Side-chain choices in an antibody against HupF

The target is HupF, a bacterial hydrogenase assembly protein. Its site combines strands, loops and part of a helix, with hydrophobic patches lying among polar and charged residues.

Target sequence: MCLSIPSQVVELHDDGNVTVDTMGVKRTVSCHLLDEALEIGDYVLIHIGFVMNKIDKAAALESLELYKEIVEKLEAEENA

Starting antibody Fv: VH: EVTLKESGPALVKPTQTLTLTCTFSGFSLDEMYTAVGWIRQPPGKALEWLANILIKDMKVYNPSLKNRLTISKDTSKNQVVLTMTNMDPVDTATYYCARIADITLTVWGQGTMVTVSS VL: DIQMTQSPSSLSASVGDRVTITCLASEDISISLAWYQQKPGKAPKLLIYAAMFLASGVPSRFSGSGSGTDYTLTISSLQPEDFATYYCQQNLNYPLTFGGGTKVEIK

Predicted starting complex, target first:
């Protein structure tokens, strides 16, 4: 199973890069592997610094809710 | 089953170019969410990432070793090749290749020890 | 670059001990962290990915926790085969970086 955390596009750059937000952490990644245009607000899957594909918003939000639960579990174990 | 194996010279003289080959099976570099990376480890020291190669011949190098590293692939032979120029005794290390699946180094080769000495 | 600071650099423990190894990232890595085990003369083996998930075949005495910048690997009851060096690695951003390692030795 691929454990890719969905990221949301928050800024487009002229050089073929985008800035994405992954659960509150921003980073700039390359779109050079992607064959389609992105817009601000699109959800994408990233593989080691590259956008691999665009994903449906509903699917992305469902997946992000799962990861939010994982983070909450990790924080609870750290504080226990 | 995924396997990787490193091959190359055990001894290299200072200033020479090292060429290492990673031969793998059980996956293809044409698969989405897969890559091959190179990592080295000097004797008794920590692991250091060197380079990755992904689909569409996308390549990423450790910036601390930029201009010395070249990574390439031959998909027909299931091989990835790493070249490192201007070798120095501090580059003495075990060199590993590994499959990157999704976001992590899931399977490692056994490693090959490279000694850089006169 | 994201720096990974691992502590302790070494420790001595007895079979049956609970062992905790800490890894600190210089910036938030959003659980994009893996743990590897390396025995002398062997390649590293993946233990944990995404900070908490056990890789295939890894015993349940290994666990990972943490978020943000602070991560831990715990061995609940140390076994003879667990004497090894452990490395954390962030895989959020290039360059990919490893912690300095923690050598777990028999007391």
């Amino acid at each position: 199973m691929c454990l890719s955390i969905p990221s949301q596009v928050v800024e487009l750059h002229d050089d073929g890069n985008v800035t994405v937000d992954t659960m509150g952490v921003k980073r700039t990644v390359s779109c050079h592997l992607l064959d389609e245009a992105l817009e601000i607000g699109d959800y994408v899957l990233i593989h080691i610094g590259f956008v691999m594909n665009k994903i449906d918003k509903a699917a992305a939000l469902e997946s992000l809710e799962l990861y939010k639960e994982i983070v909450e579990k990790l924080e609870a174990e750290e504080n226990a | 089953e995924v396997t990787l194996k490193e091959s190359g010279p055990a001894l290299v003289k200072p200033t020479q170019t090292l060429t290492l080959t990673c031969t793998f099976s059980g996956f293809s570099l044409d698969e989405m969410y897969t890559a091959v990376g190179w990592i080295r480890q000097p004797p008794g020291k920590a692991l250091e990432w060197l380079a990755n190669i992904l689909i569409k011949d996308m390549k990423v190098y450790n910036p601390s070793l930029k201009n010395r590293l070249t990574i390439s692939k031959d998909t027909s032979k299931n091989q990835v090749v790493l070249t490192m120029t201007n070798m120095d005794p501090v580059d003495t290390a075990t060199y590993y290749c590994a499959r990157i699946a999704d976001i992590t180094l899931t399977v490692w080769g056994q490693g090959t020890m490279v000694t850089v000495s006169s | 670059d994201i720096q990974m600071t691992q502590s302790p650099s070494s420790l001595s423990a007895s079979v049956g001990d609970r062992v905790t190894i800490t890894c600190l990232a210089s910036e938030d890595i959003s659980i994009s962290l893996a743990w590897y085990q390396q025995k002398p003369g062997k390649a590293p083996k993946l233990l944990i990915y995404a900070a908490m998930f056990l890789a295939s075949g890894v015993p349940s005495r290994f666990s990972g926790s943490g978020s943000g910048t602070d991560y831990t690997l715990t061995i609940s009851s140390l076994q003879p085969e667990d004497f090894a060096t452990y490395y954390c690695q962030q895989n959020l951003n290039y360059p990919l970086t490893f912690g300095g390692g923690t050598k777990v030795e028999i007391k």

Numbering is sequential along each chain. All structures and outcomes are computed rather than measured, with each effect judged by comparing modelled interfaces. Every mutant is made from, and compared with, the best design so far.

1. What does heavy-chain p.Ile55Tyr do in CDR-H2? Prediction: Modelled affinity falls. The isoleucine rests against target Leu33 and Met52, whereas the tyrosine mutant cannot be placed reliably. The larger ring may suit this hydrophobic patch less well.

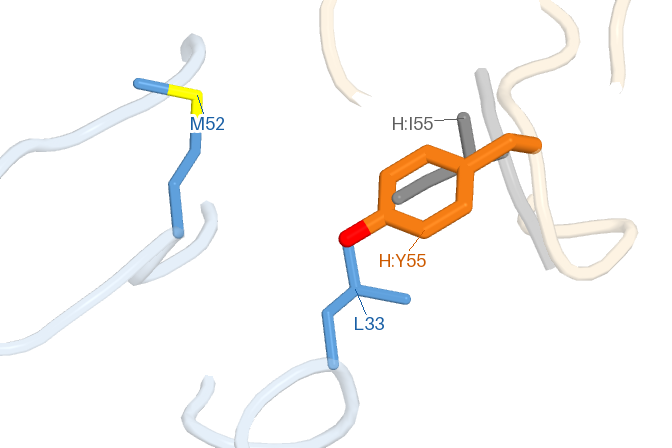
Heavy-chain p.Ile55Tyr beside target Leu33 and Met52, with the old side chain gray, the new one orange and target residues blue. In every panel, a dashed line is a polar contact in that particular model; a bond that most other predictions lack is treated as absent in the text.

2. How does heavy-chain p.Ile100Val + light-chain p.Ile31Leu fare? Prediction: The pair is expected to weaken binding. Heavy-chain Ile100 in CDR-H3 meets target Ile48, and light-chain Ile31 in CDR-L1 meets target Ile5 and Tyr67. Both substitutions are conservative, yet the binding geometry becomes uncertain, and neither can be blamed alone.

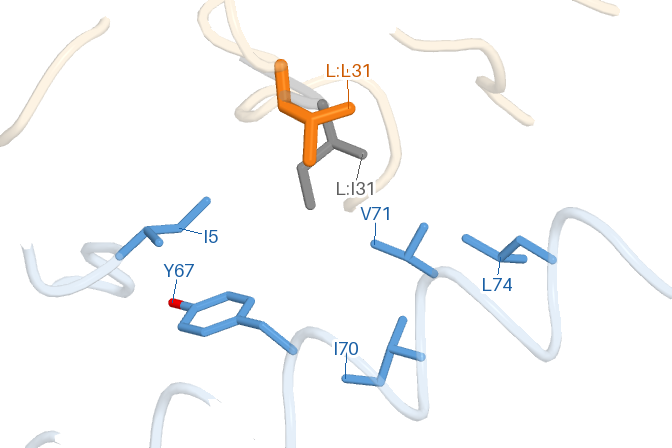
Light-chain p.Ile31Leu with target Ile5, Tyr67 and Val71.

3. What follows from heavy-chain p.Lys56Leu in CDR-H2? Prediction: A predicted loss, with no dependable pose. The lysine lies against target Leu33, hydrogen-bonds to its backbone and forms a salt bridge with target Asp35. Leucine can supply neither polar interaction, which probably explains the result.

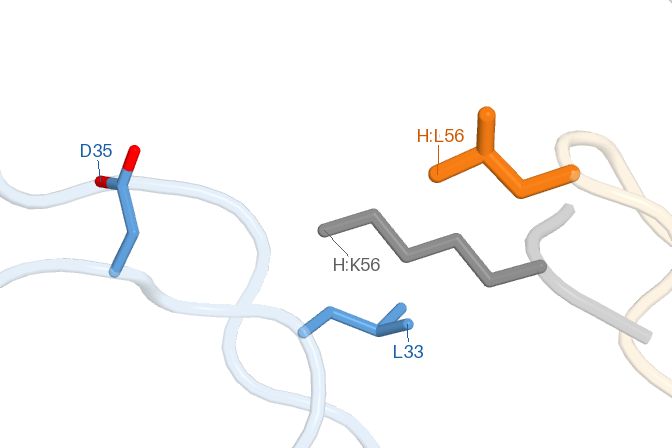
Heavy-chain p.Lys56Leu with target Leu33 and Asp35.

4. What is the effect of light-chain p.Leu92Trp in CDR-L3? Prediction: Modelled affinity rises, and the substitution is kept. Leucine contacts only target Arg27. Tryptophan retains that contact and the backbone hydrogen bond to it, and also reaches target Thr22 and Val25. Its broad ring seems to cover these strands better, although light-chain Phe53 loses contact with target Leu3.

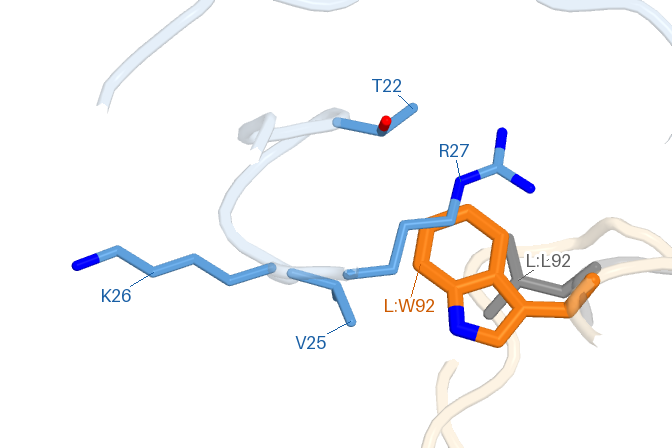
Light-chain p.Leu92Trp with target Thr22, Val25, Lys26 and Arg27.

5. What does heavy-chain p.Ile103Asp do in CDR-H3? Prediction: It is predicted to strengthen binding and is carried forward. Isoleucine only grazes the target around His47 and Ile48. Aspartate hydrogen-bonds to target His47 and to the backbone of Ile48, against which it also sits. A hydrogen-bond acceptor apparently suits this spot, even though heavy-chain Asp102 gives up its backbone bond to target His47.

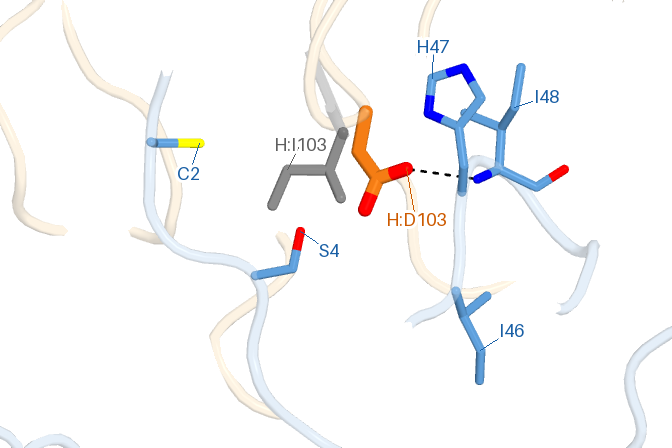
Heavy-chain p.Ile103Asp with target Ile46, His47 and Ile48.

6. How does heavy-chain p.Lys56Ile compare? Prediction: It scores far below the best design so far and has no trustworthy placement. Like leucine, isoleucine lacks the charged amine that engages target Asp35 and the Leu33 backbone, and hydrophobic bulk appears to be no substitute.

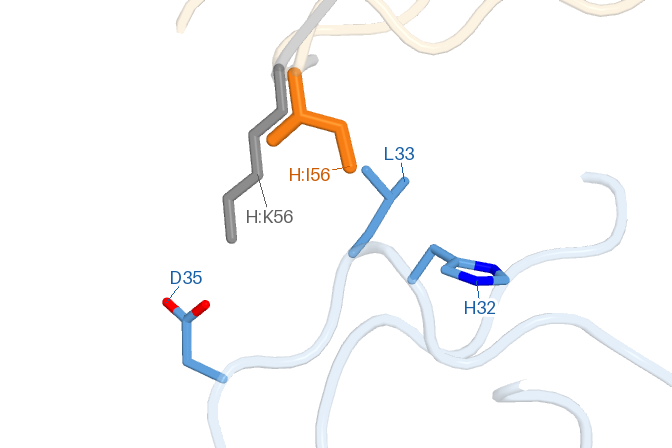
Heavy-chain p.Lys56Ile laid onto the earlier design's pose, with target His32, Leu33 and Asp35.

7. What happens with heavy-chain p.Asp103Met? Prediction: A large predicted loss. Methionine lies against target His47 and Ile48 but makes neither of the aspartate's hydrogen bonds, suggesting that filling the space is not enough. Elsewhere, light-chain Phe53 regains target Leu3, while heavy-chain Ile55 loses target Met52.

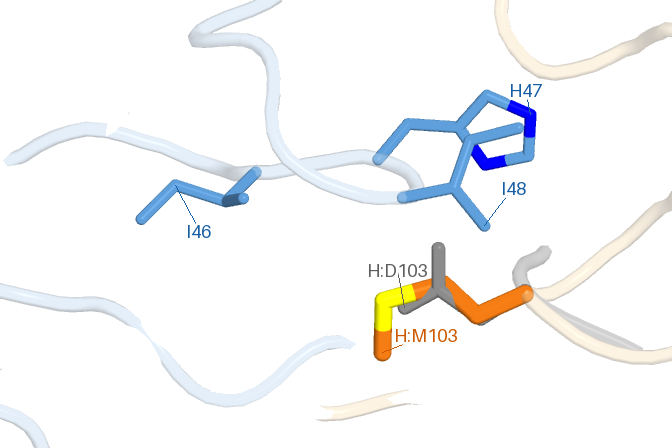
Heavy-chain p.Asp103Met with target Ile46, His47 and Ile48.

8. What comes of heavy-chain p.Lys56Phe? Prediction: The mutant is less likely to bind, by the model. The antibody adopts a different pose, with phenylalanine against target Met23 and Val71. These new contacts apparently fail to replace the lysine's hold on target Leu33 and Asp35.

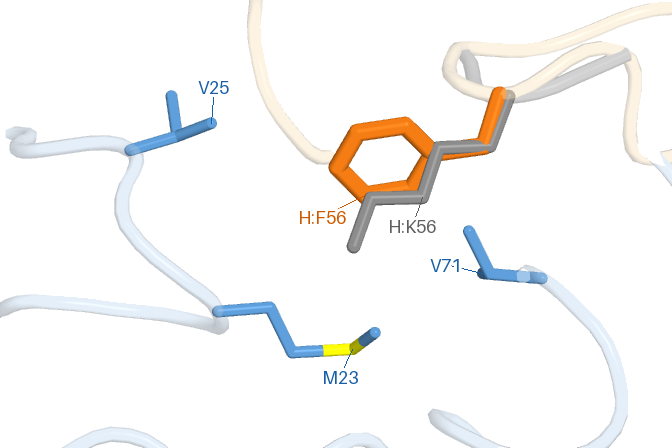
Heavy-chain p.Lys56Phe with target Met23, Val25 and Val71, the old binder laid onto the new pose.

9. How does heavy-chain p.Asp103Leu fare? Prediction: Modelled affinity falls sharply. Leucine touches target His47, but the hydrogen bonds to it and to the Ile48 backbone vanish, again pointing to a need for polarity. Heavy-chain Tyr33 and Ile55 also lose contact with target Leu45 and Met52, respectively.

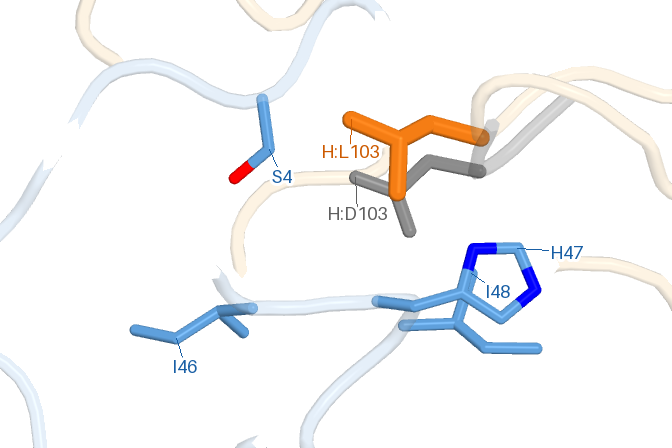
Heavy-chain p.Asp103Leu with target Ser4, Ile46, His47 and Ile48.

10. What does heavy-chain p.Ile55Tyr + light-chain p.Tyr49Met do? Prediction: It is predicted to weaken binding greatly. The new tyrosine keeps isoleucine's contacts with target Leu33 and Met52, while light-chain framework position 49 merely brushes the target's N-terminus before and after. Light-chain Ser30 loses its hydrogen bond to the backbone of target Thr22. The tyrosine was unfavorable alone in mutant 1, but these contacts do not explain so large a drop.

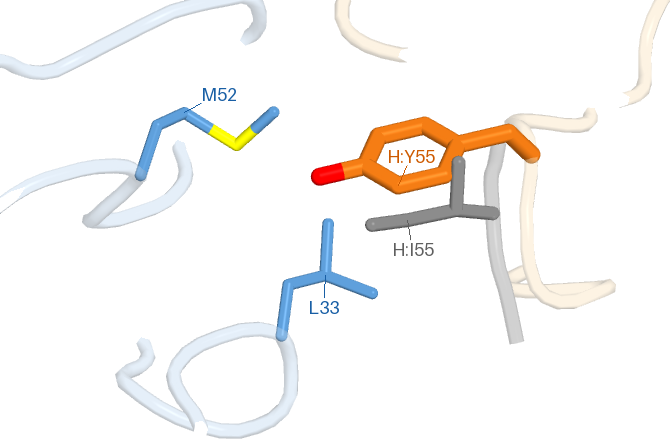
Heavy-chain p.Ile55Tyr with target Leu33 and Met52.

11. What follows from heavy-chain p.Asp102Ile + light-chain p.Asn93Gln? Prediction: The pair scores below the best design so far. In CDR-H3, aspartate skims target Met1 and His47, and isoleucine only His47. In CDR-L3, either amide just grazes target Arg27. Such faint contacts offer no clear explanation.

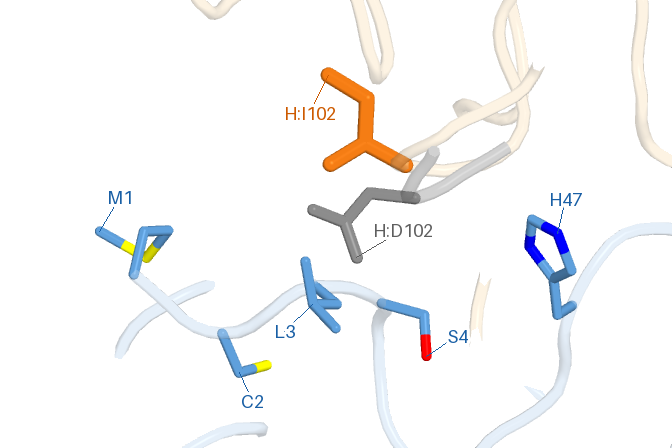
Heavy-chain p.Asp102Ile with target Met1, Cys2 and His47.

12. What does light-chain p.Asn93Gln do alone? Prediction: Modelled affinity is about the same, and the substitution is not kept. Asparagine hardly reaches target Arg27, and glutamine makes no consistent contact. By inference, heavy-chain p.Asp102Ile is the likelier cause of the loss in mutant 11.

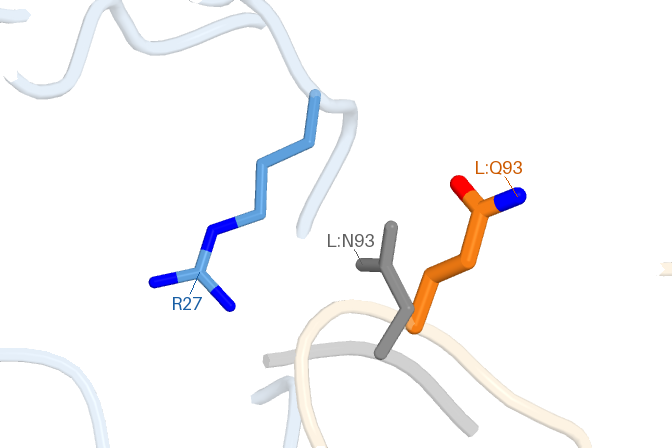
Light-chain p.Asn93Gln with target Arg27.

13. How does light-chain p.Tyr49Gly + p.Met52Ala compare? Prediction: A predicted gain, and both substitutions are carried forward. Glycine gives up tyrosine's marginal contact with target Cys2, while alanine in CDR-L2 meets target Leu74 as methionine did. Less bulk may ease the fit beside the helix, but the contacts do not establish this, and neither substitution can take sole credit.

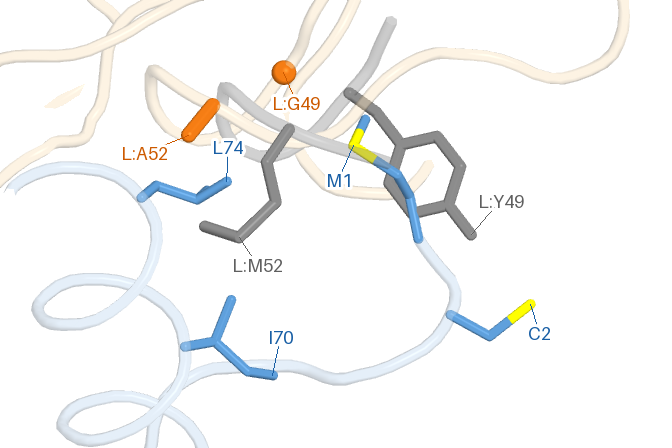
Light-chain p.Tyr49Gly + p.Met52Ala with target Met1, Cys2, Ile70 and Leu74.

14. What is the effect of heavy-chain p.Ala101His in CDR-H3? Prediction: It scores about level with the best design so far, so alanine stays. Both residues only brush target His47, and the added ring finds no new partner.

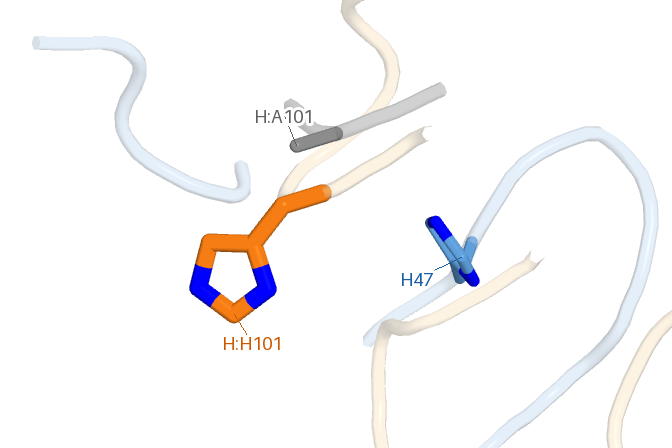
Heavy-chain p.Ala101His with target His47.

15. What happens with heavy-chain p.Tyr33Ala + p.Lys56Phe? Prediction: By the model, this mutant is far less likely to bind, and its pose is uncertain. Alanine removes a CDR-H1 side chain that lies against target His47 and Met52 and hydrogen-bonds to Asn53. Phenylalanine removes the lysine's bonds to target Leu33 and Asp35. Both may contribute, but p.Tyr33Ala is not tested alone.

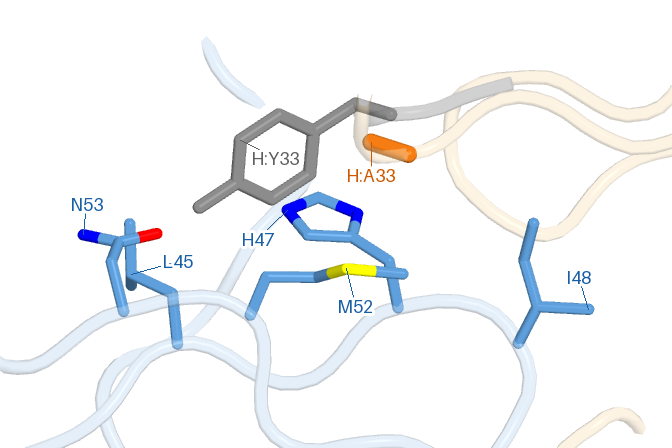
Heavy-chain p.Tyr33Ala with target His47, Met52 and Asn53.

16. What comes of heavy-chain p.Asn52His in CDR-H2? Prediction: Computed affinity falls. Histidine presses against target Ile48, which asparagine scarcely reaches, but heavy-chain Ile55 loses target Met52 and light-chain Ile31 loses target Met23. The larger residue may gain its contact at the expense of the wider fit.

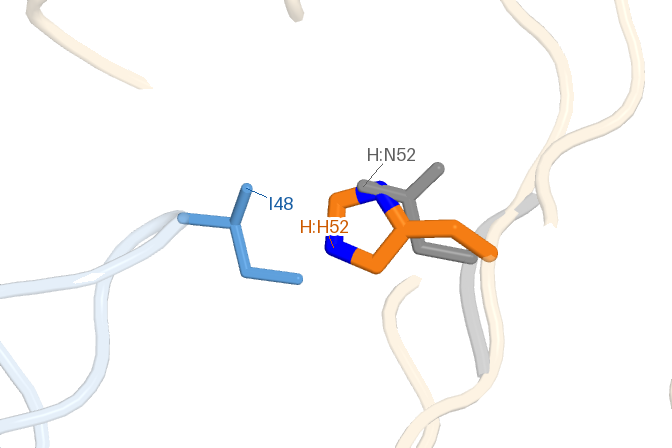
Heavy-chain p.Asn52His with target Ile48.

17. What does light-chain p.Asn91Asp do in CDR-L3? Prediction: Expected binding is essentially unchanged, and asparagine stays. Either residue makes only glancing contact with target Arg27, and the added negative charge forms no salt bridge with it.

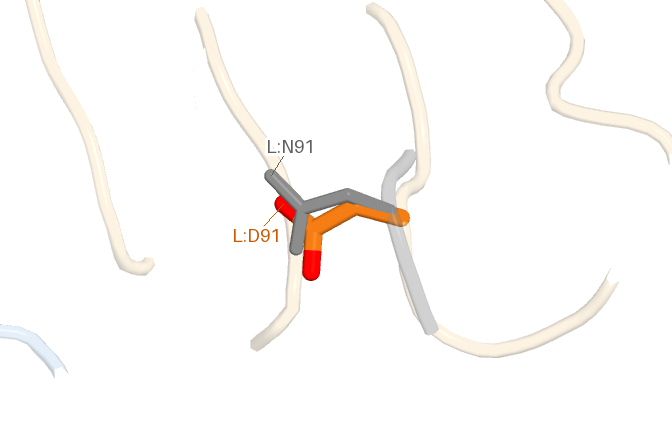
Light-chain p.Asn91Asp, with no target residue close enough to be drawn.

18. How does light-chain p.Ser30Leu fare in CDR-L1? Prediction: It scores above the best design so far and is kept. Serine hydrogen-bonds to the backbone of target Thr22 and touches Val25, whereas leucine nestles against target Ile5 and Thr22. Heavy-chain Ala35 now meets target Ile48, and light-chain Ser65 meets target Glu77 and Glu78. The added packing seems to outweigh the costs: heavy-chain Ile55 loses target Met52, and heavy-chain Asp103 keeps only its bond to the backbone of target Ile48.

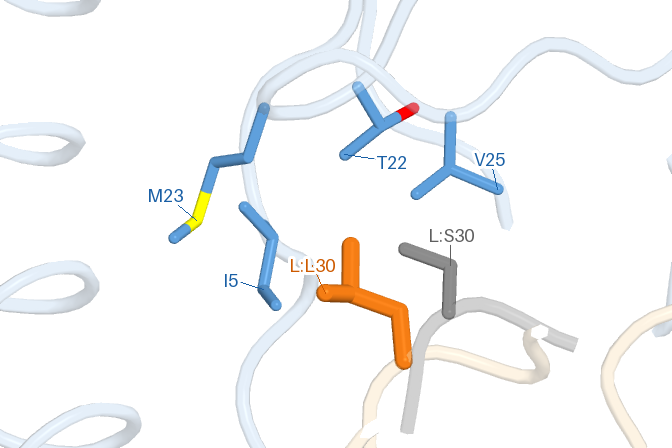
Light-chain p.Ser30Leu with target Ile5, Thr22, Met23 and Val25.

The best design overall is mutant 18, which carries heavy-chain p.Ile103Asp and light-chain p.Ser30Leu + p.Tyr49Gly + p.Met52Ala + p.Leu92Trp. It scores far above the start, and its interface is predicted with confidence.

Final antibody Fv: VH: EVTLKESGPALVKPTQTLTLTCTFSGFSLDEMYTAVGWIRQPPGKALEWLANILIKDMKVYNPSLKNRLTISKDTSKNQVVLTMTNMDPVDTATYYCARIADDTLTVWGQGTMVTVSS VL: DIQMTQSPSSLSASVGDRVTITCLASEDILISLAWYQQKPGKAPKLLIGAAAFLASGVPSRFSGSGSGTDYTLTISSLQPEDFATYYCQQNWNYPLTFGGGTKVEIK

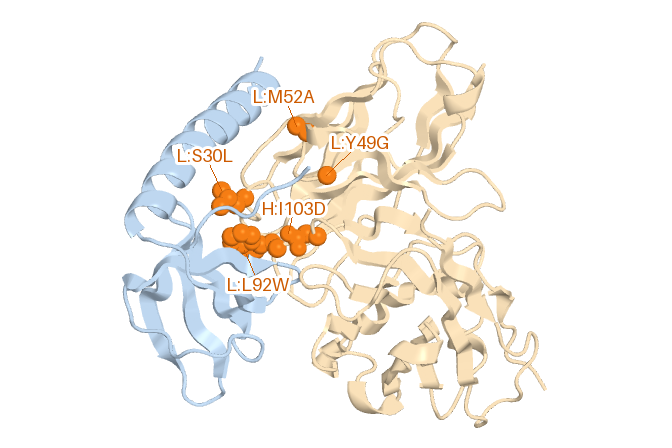
The whole final complex, with the target pale blue, the binder pale orange and side chains that differ from the start as orange spheres.

On the heavy chain, the predictions favor polar anchors amid hydrophobic packing: Lys56 for target Asp35 and the Leu33 backbone, and Asp103 for the backbone of target Ile48. Around them, heavy-chain Tyr33, Ile55 and Ile100 cover target Met52, Leu33 and Ile48, though only Ile55 is varied alone. Heavy-chain Leu54, Met58 and Val60 surround target Phe50 and remain untested.

On the light chain, the predictions favor a broad aromatic ring at 92 against target Val25 and Arg27, leucine at 30 against target Ile5 and Thr22, and small residues at 49 and 52 taken together. They disfavor hydrophobic replacements at heavy-chain 56 and 103, and probably 102, as well as the larger rings tried at heavy-chain 52 and 55. The substitutions at heavy-chain 101 and light-chain 91 and 93, which hardly reach the target, bring no predicted benefit.